Antibody mutations against a bacterial DUF4258 protein

The starting design is an antibody Fv that sits on its target, a bacterial DUF4258 domain-containing protein, mainly through the light chain. All structures and binding effects described here are computed, not measured.

Target sequence: MFVNFRIVYNFNVELEIEFKVKSKLGKLISTTRGYWKIITEIKHPTIKGKQKLVMQALVDSGIIKRSSKDRDVYLYYHKLADKFLCVVTKHENGTGFLITAYFTSRIKEGDIVWTK

Starting design: VH: DVQLQESGPSLVKPSQTLSLTCSVTGDSITSGDWSWIRKFPGNRLEYMGYVRSDGGAIYNPSLKSRISITRDTSKNQYYLDLNSVTTEDTATYYCANRSLDYWGQGTLVTVSA VL: DIVLTQSPATLSVTPGNSVSLSCRASQSIEPLVHWYQQKSHESPRLLIKFAMIRESGIPSRFSGSGSGTDFTLSINSVETEDFGMYFCQQRFGDIYTFGGGTKLEIK

The two are predicted to dock like this:
């Protein structure tokens, strides 16, 4: 079920899909409007307005690492001028969900899954 | 689609090893990670661990000294061995994929003298 | 360890009424919460993924919500087929944990 789908009885727009994109690793990554709002307003306000960049990082990161703490968690590092955008996902089957996104100057330790 | 089926004894004596088999059809076990879960009397669920596509295994720390999860890729099966069982290990045992969206039907194992 | 506390332990409801089942985590786990239903003599059935996303084939009367440490499964207009056990599950790390469950039964 990868197509945009509006829930018939849903009176809460926060359950709607904010974005869905196929990542470099072939996983269909999504998040909801409600959770995107939490990321951009509470967890990492510097990501506000950067949705397209987050989606681009999922598609075309130069370095992707697997978390040493959770084998289903992947960190997509997209190089910018003097920093990285790190997009963190949890993969399940052929799909995944956005956990968080943030800017960083450092790449965390973890197994390299992809590198250009 | 993926189907999982547990098999093994329904009765095990205390201090023995509980050994179960999960037969997987509809997918190769080398293409994914595979779990064991158990449900105690009183409806408590416990995630026991999983075997990875590369053959390594990850165990719940509460069971680490007693549990082994292995596989045989030629039979498309994976296994649970739980050593030194007590009556507290009486439970319904399920195999499932790592994502826990495909489950076997479960098999009740009673540990009794 | 992350502890999930489900309440109430038992919820009695007349079919047609709506209910909410609570799951509270000992630390923030959003969005890594799934919900499962288990009826007698059946395997657990995945209802809700990642706190809010309904699994394919699950009736629209089921919905998930919550943030931080507090999560809710809502069933709008309970049907007789909905009675059974409901479990929340955290998915941080390699080893998942389940809540103690809520039994939904006919009043």
């Amino acid at each position: 079920m990868f197509v945009n789908f509006r829930i018939v009885y849903n009176f809460n727009v926060e359950l709607e899909i904010e974005f869905k994109v196929k990542s470099k690793l072939g996983k269909l990554i999504s998040t909801t409007r409600g959770y995107w709002k939490i990321i951009t307003e509470i967890k990492h306000p510097t990501i506000k307005g950067k949705q397209k960049l987050v989606m681009q990082a999922l598609v075309d990161s130069g370095i992707i690492k697997r978390s040493s703490k959770d084998r289903d968690v992947y960190l997509y590092y997209h190089k910018l001028a003097d920093k990285f955008l790190c997009v963190v996902t949890k993969h399940e089957n052929g799909t995944g969900f956005l956990i968080t996104a943030y800017f960083t100057s450092r790449i965390k330790e973890g197994d390299i899954v992809w590198t250009k | 689609d993926v189907q999982l089926q547990e098999s093994g004894p329904s009765l095990v004596k205390p201090s023995q090893t509980l050994s179960l088999t999960c037969s997987v059809t509809g997918d190769s076990i080398t293409s994914g990670d595979w779990s064991w879960i158990r449900k105690f009397p009183g409806n408590r669920l416990e995630y026991m661990g999983y075997v990875r596509s590369d053959g390594g295994a990850i165990y719940n720390p509460s069971l680490k000294s007693r549990i082994s999860i292995t596989r045989d890729t030629s039979k498309n099966q994976y296994y649970l061995d739980l050593n030194s069982v007590t009556t507290e290990d009486t439970a319904t045992y399920y195999c499932a994929n790592r994502s826990l969206d495909y489950w076997g039907q479960g098999t009740l194992v009673t540990v009794s003298a | 360890d992350i502890v999930l506390t489900q309440s109430p332990a038992t919820l009695s409801v007349t079919p047609g009424n709506s209910v909410s089942l609570s799951c509270r985590a000992s630390q923030s786990i959003e969005p890594l919460v799934h919900w499962y239903q288990q009826k007698s003599h059946e395997s657990p059935r995945l209802l809700i993924k990642f706190a809010m996303i309904r699994e394919s084939g699950i009736p629209s009367r089921f919905s998930g919500s919550g943030s931080g440490t507090d999560f809710t499964l809502s069933i709008n207009s309970v049907e007789t087929e909905d009675f059974g056990m409901y479990f929340c599950q955290q998915r941080f790390g390699d080893i998942y944990t389940f809540g103690g469950g809520t039994k939904l039964e006919i009043k």

H: and L: mark the antibody's heavy and light chains, each numbered sequentially, and unprefixed residues belong to the target. CDR-L1 and CDR-L2 rest against Tyr35 and a strand surface that includes Lys90, Glu92, Phe97 and Ile99. CDR-L3 contacts Asp70, Lys90 and Glu92, while the heavy chain reaches the loop residues Arg71, Asp72 and Asn93. Each design is made from, and compared with, the best so far, called the template.

1. Q: What does L:Leu32→Tyr do in CDR-L1? A: The modelled interface deteriorates sharply. Leucine packs against Lys90 and Ile99, but with tyrosine no reliable binding pose emerges. The rigid ring may not fit the space leucine fills.

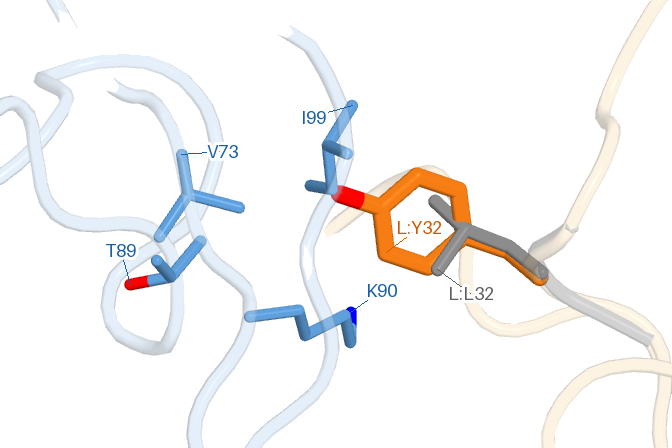
L:Leu32→Tyr overlaid on the template's pose near Val73, Thr89, Lys90 and Ile99, with the old side chain gray, the new one orange and target residues blue. The close-ups each come from a single predicted structure, whose polar contacts are dashed; the text goes by what most predictions agree on, which may be fewer bonds.

2. Q: How does L:Gly93→Lys fare in CDR-L3? A: Predicted binding is greatly reduced. Glycine's backbone hydrogen-bonds to Asp70, and although lysine could in principle pair with that acid, the complex cannot be modelled with confidence. The loop may need glycine's small size or flexibility.

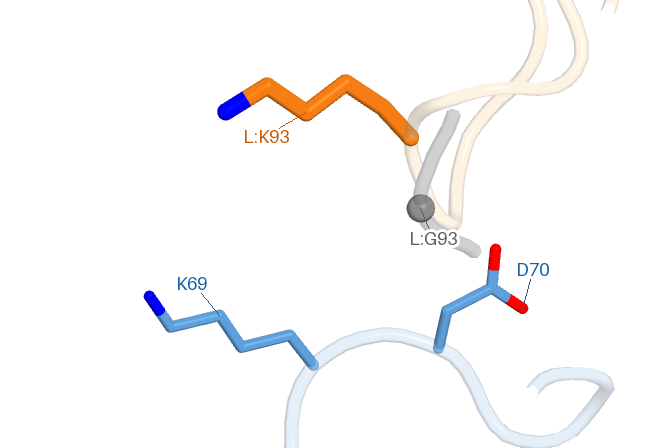
L:Gly93→Lys overlaid on the template's pose near Lys69 and Asp70.

3. Q: And L:Gly93→Asn? A: This design is predicted to bind far more weakly. The arrangement with glycine's bond to Asp70 again gives way to an uncertain pose. Asparagine is shorter than lysine and neutral, suggesting that the difficulty is having a side chain here at all.

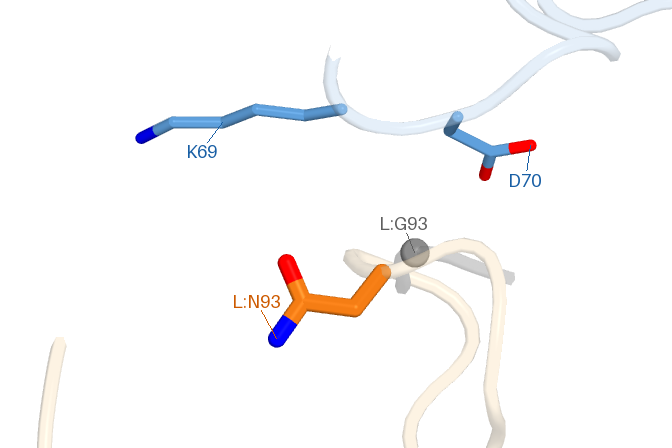
L:Gly93→Asn beside Lys69 and Asp70.

4. Q: What follows from L:Leu32→Phe? A: The mutation is expected to reduce affinity severely. No dependable pose replaces leucine's packing on Lys90 and Ile99. Phenylalanine lacks tyrosine's hydroxyl, so the aromatic ring is the likely problem in both.

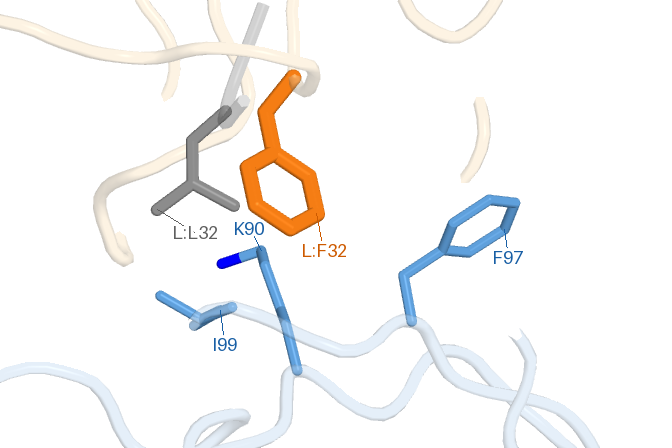
L:Leu32→Phe with Lys90, Phe97 and Ile99.

5. Q: What happens with L:Glu30→Asp in CDR-L1? A: The modelled interface improves, and this design becomes the template. Glutamate packs on Tyr35, whereas aspartate forms a salt bridge and a backbone hydrogen bond with Lys43. The framework residue L:Ser67 also gains contact with Ile38. The shorter acid seems better placed to meet the lysine's positive charge.

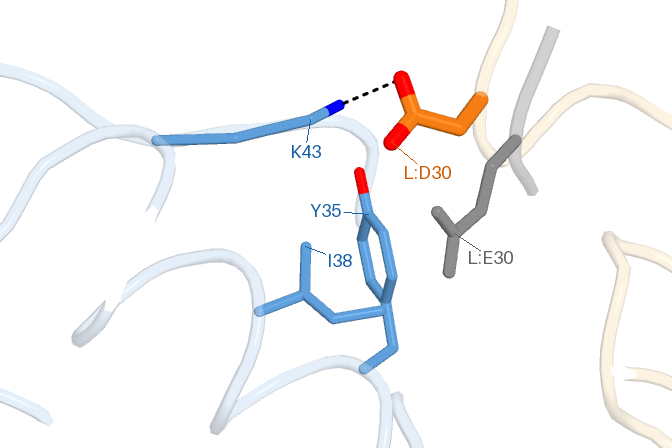
L:Glu30→Asp with Tyr35, Ile38 and Lys43.

6. Q: Does L:Arg91→Lys matter in CDR-L3? A: Predicted binding is essentially unchanged, so the template stays. Lysine preserves both the salt bridge to Glu92 and the backbone hydrogen bond to Lys90, as befits an exchange of long, positive side chains.

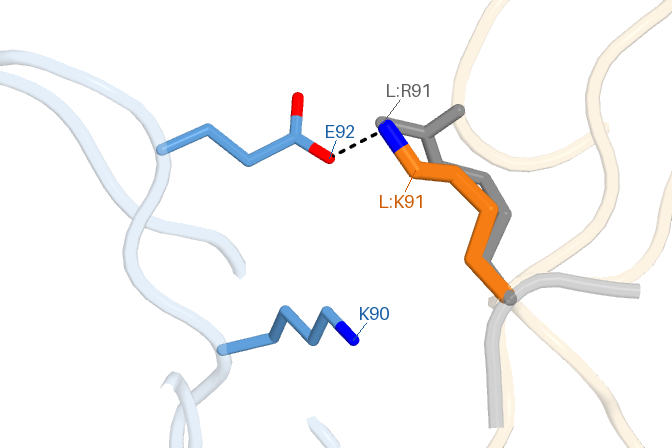
L:Arg91→Lys beside Lys90 and Glu92.

7. Q: What is the effect of L:Phe50→Ile in CDR-L2? A: The design is predicted to bind more weakly. Phenylalanine lies against Glu92 and Phe97, but isoleucine keeps only Phe97. L:Lys49 gains contact with Phe97 while L:Pro31 loses it. A broad ring probably covers this surface better than a branched chain.

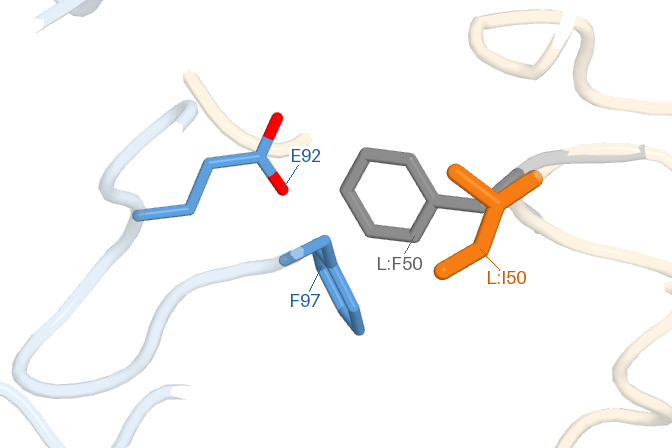
L:Phe50→Ile with Glu92 and Phe97.

8. Q: How does L:Arg91→Asn compare? A: Expected affinity stays about level, and arginine is retained. Asparagine gives up the Glu92 salt bridge but keeps the backbone bond to Lys90 and packs against that residue, while H:Ser99 gains contact with Glu92. The positive charge appears dispensable, perhaps because these contacts compensate.

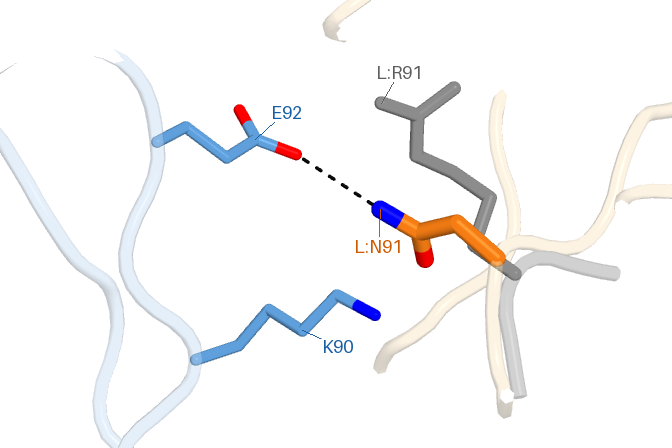
L:Arg91→Asn beside Lys90 and Glu92.

9. Q: What comes of L:Pro31→Thr in CDR-L1? A: Predicted binding falls steeply. In the template, proline nestles against Tyr35, Phe97 and Ile99, while threonine yields no trustworthy pose. Proline's ring plausibly both fills this hydrophobic patch and holds the loop in shape.

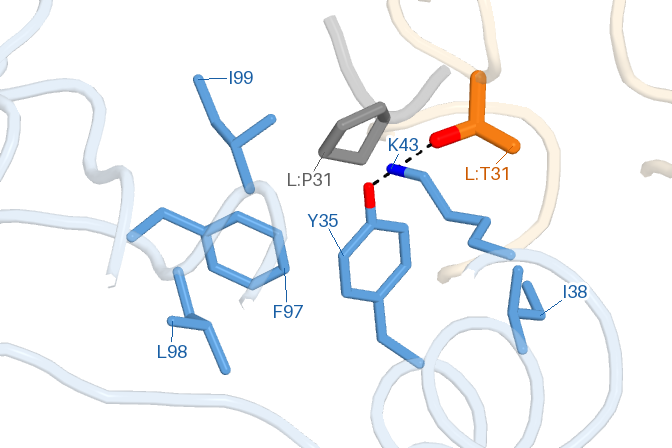
L:Pro31→Thr among Tyr35, Ile38, Lys43, Phe97, Leu98 and Ile99.

10. Q: What about L:Arg54→Ile in CDR-L2? A: The modelled interface is about as good as before, and the mutation is not kept. Arginine has no consistent target contact and isoleucine only grazes Leu15, apparently too little hydrophobic contact to matter.

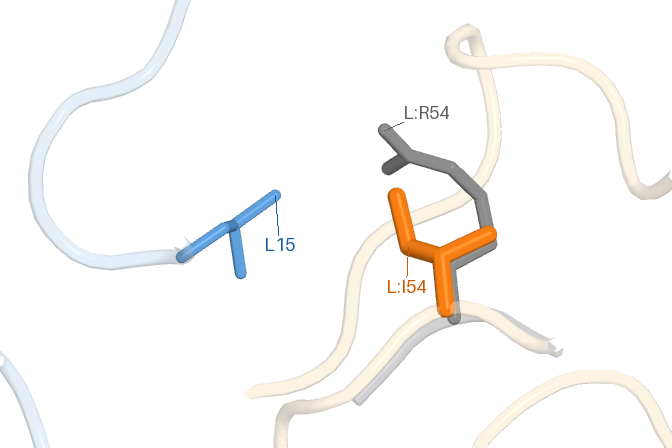
L:Arg54→Ile near Leu15.

11. Q: Where does L:Leu32→Ile lead? A: It is expected to reduce affinity. Both isomers pack on Lys90 and Ile99, so the contacts do not explain the loss. Isoleucine branches nearer the backbone, which may spoil a close fit.

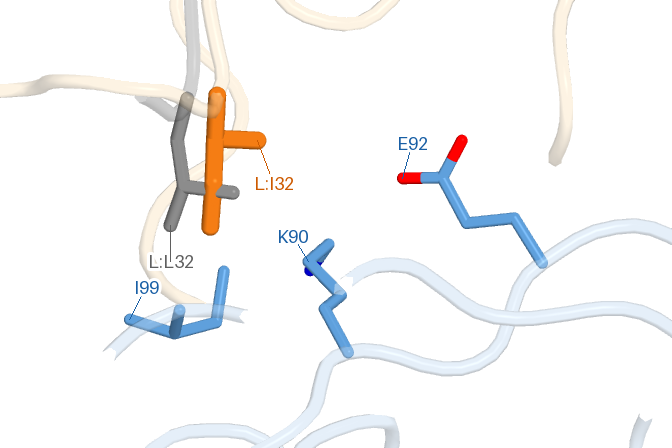
L:Leu32→Ile with Lys90, Glu92 and Ile99.

12. Q: What does L:Asp30→Tyr change? A: The modelled interface deteriorates. Tyrosine packs on Tyr35 and Ile38, but both bonds to Lys43 disappear, as does L:Ser67's contact with Ile38. A new hydrogen bond from L:Tyr96 to Asp72 does not make up the difference. As the comparison with glutamate also suggests, engaging Lys43 seems worth more here than packing on the helix.

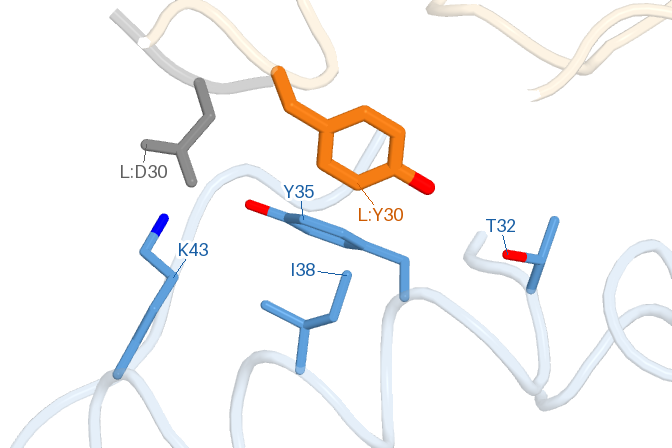
L:Asp30→Tyr with Thr32, Tyr35, Ile38 and Lys43.

13. Q: How does H:Arg52→Asp play out in CDR-H2? A: Predicted binding hardly moves, leaving the template in place. Arginine packs against Arg71 despite their like charges. Aspartate forms a salt bridge instead, and H:Ile58 gains contact with Arg71. The better charge match may count for little if this loop is exposed to water.

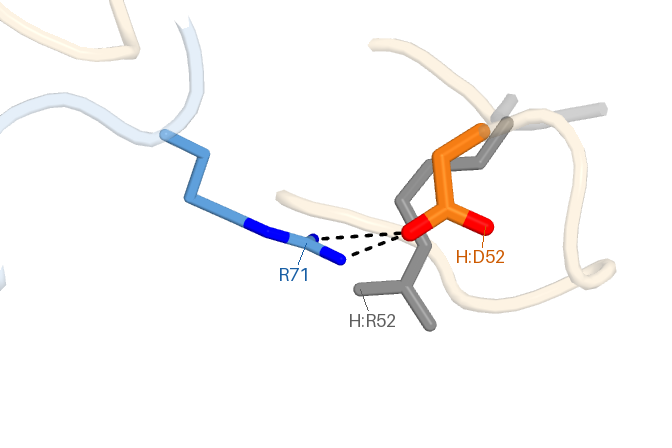
H:Arg52→Asp beside Arg71.

14. Q: What results from H:Leu100→Gln in CDR-H3? A: Predicted binding is improved, making this the new template. Neither residue holds a steady contact with the target, but L:Tyr96 gains a hydrogen bond to Lys90. The effect is presumably indirect, perhaps a shift in how the neighbouring loops settle.

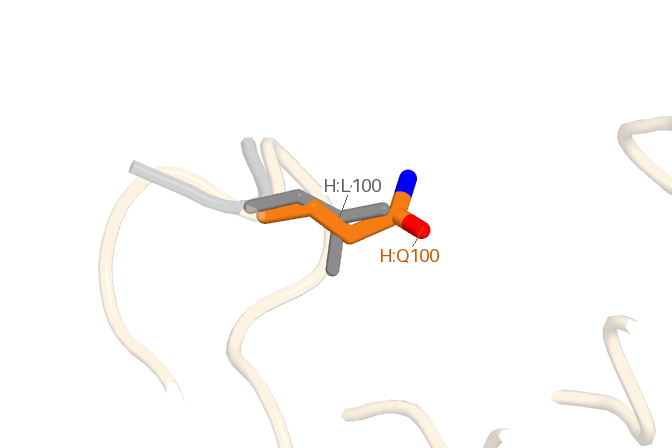
H:Leu100→Gln, with no target residue close enough to be drawn.

15. Q: How does L:Ile53→Leu do in CDR-L2? A: The design is predicted to bind more tightly and takes over as the template. Isoleucine packs on Thr32 and Phe97, and leucine on Phe97 alone. Losing a contact does not explain the gain, though leucine's shape may suit the aromatic ring better.

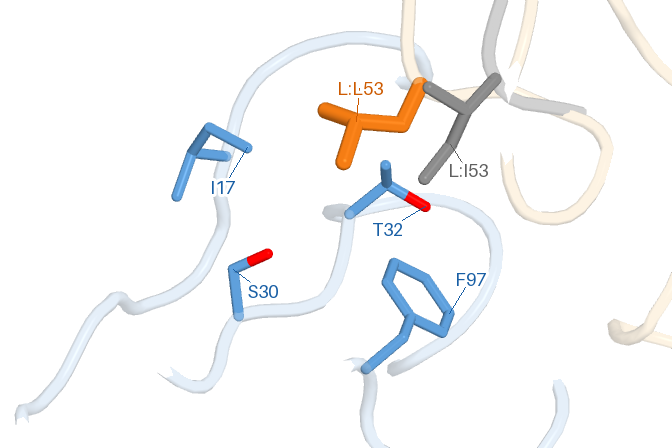
L:Ile53→Leu with Ile17, Ser30, Thr32 and Phe97.

16. Q: Does H:Tyr50→Trp make a difference in CDR-H2? A: Expected affinity is much the same, so tyrosine stays. Tyrosine brushes Arg71, and tryptophan brushes Asp72. Arg71 gains packing from H:Ile58 and a salt bridge with L:Asp94, yet once again extra contacts there bring no clear predicted benefit.

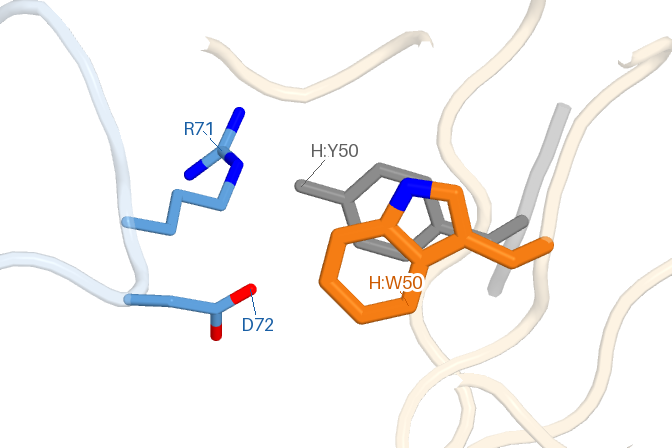
H:Tyr50→Trp near Arg71 and Asp72.

17. Q: What happens with L:Leu32→Pro? A: The modelled interface deteriorates greatly. Proline leaves leucine's partners, Lys90 and Ile99, and packs on Tyr35 and Phe97, both of which L:Pro31 loses. L:Asp30 gains a hydrogen bond to Tyr35. The loop appears to shift, abandoning the site that leucine fits better than any replacement tried.

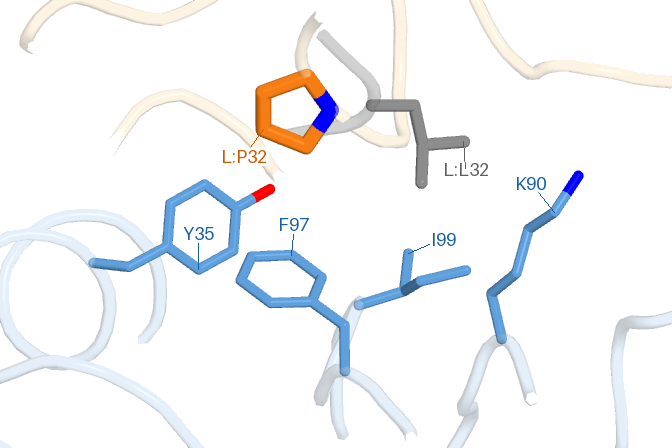
L:Leu32→Pro with Tyr35, Lys90, Phe97 and Ile99.

The best design overall is design 15, which carries L:Glu30→Asp, H:Leu100→Gln and L:Ile53→Leu and is predicted to bind far more tightly than the starting design.

Final design: VH: DVQLQESGPSLVKPSQTLSLTCSVTGDSITSGDWSWIRKFPGNRLEYMGYVRSDGGAIYNPSLKSRISITRDTSKNQYYLDLNSVTTEDTATYYCANRSQDYWGQGTLVTVSA VL: DIVLTQSPATLSVTPGNSVSLSCRASQSIDPLVHWYQQKSHESPRLLIKFAMLRESGIPSRFSGSGSGTDFTLSINSVETEDFGMYFCQQRFGDIYTFGGGTKLEIK

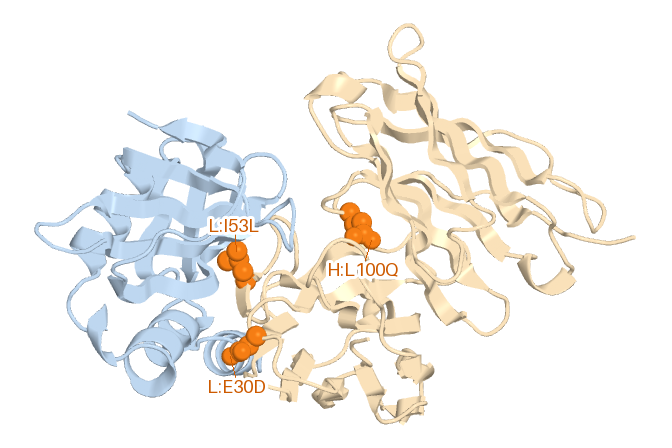
The whole final complex, with the target pale blue, the binder pale orange and the side chains that differ from the start as orange spheres.

What this target wants from a binder, according to the predictions, is a close light-chain fit around Tyr35, Lys90, Phe97 and Ile99. They favor proline at L:31, leucine at L:32, an aromatic ring at L:50 and leucine at L:53. Around that core they favor a short acid at L:30 to pair with Lys43, glycine at L:93 for its backbone bond to Asp70, and glutamine at H:100, which probably acts indirectly.

L:91 accepts arginine, lysine or asparagine, all of which keep the backbone bond to Lys90. The mutations tried at L:54, H:50 and H:52 offer little, even when they add a salt bridge to Arg71. The predictions argue most strongly against aromatics or proline at L:32, a side chain at L:93 and threonine at L:31. They also disfavor isoleucine at L:32 or L:50, and trading the Lys43 salt bridge for aromatic packing.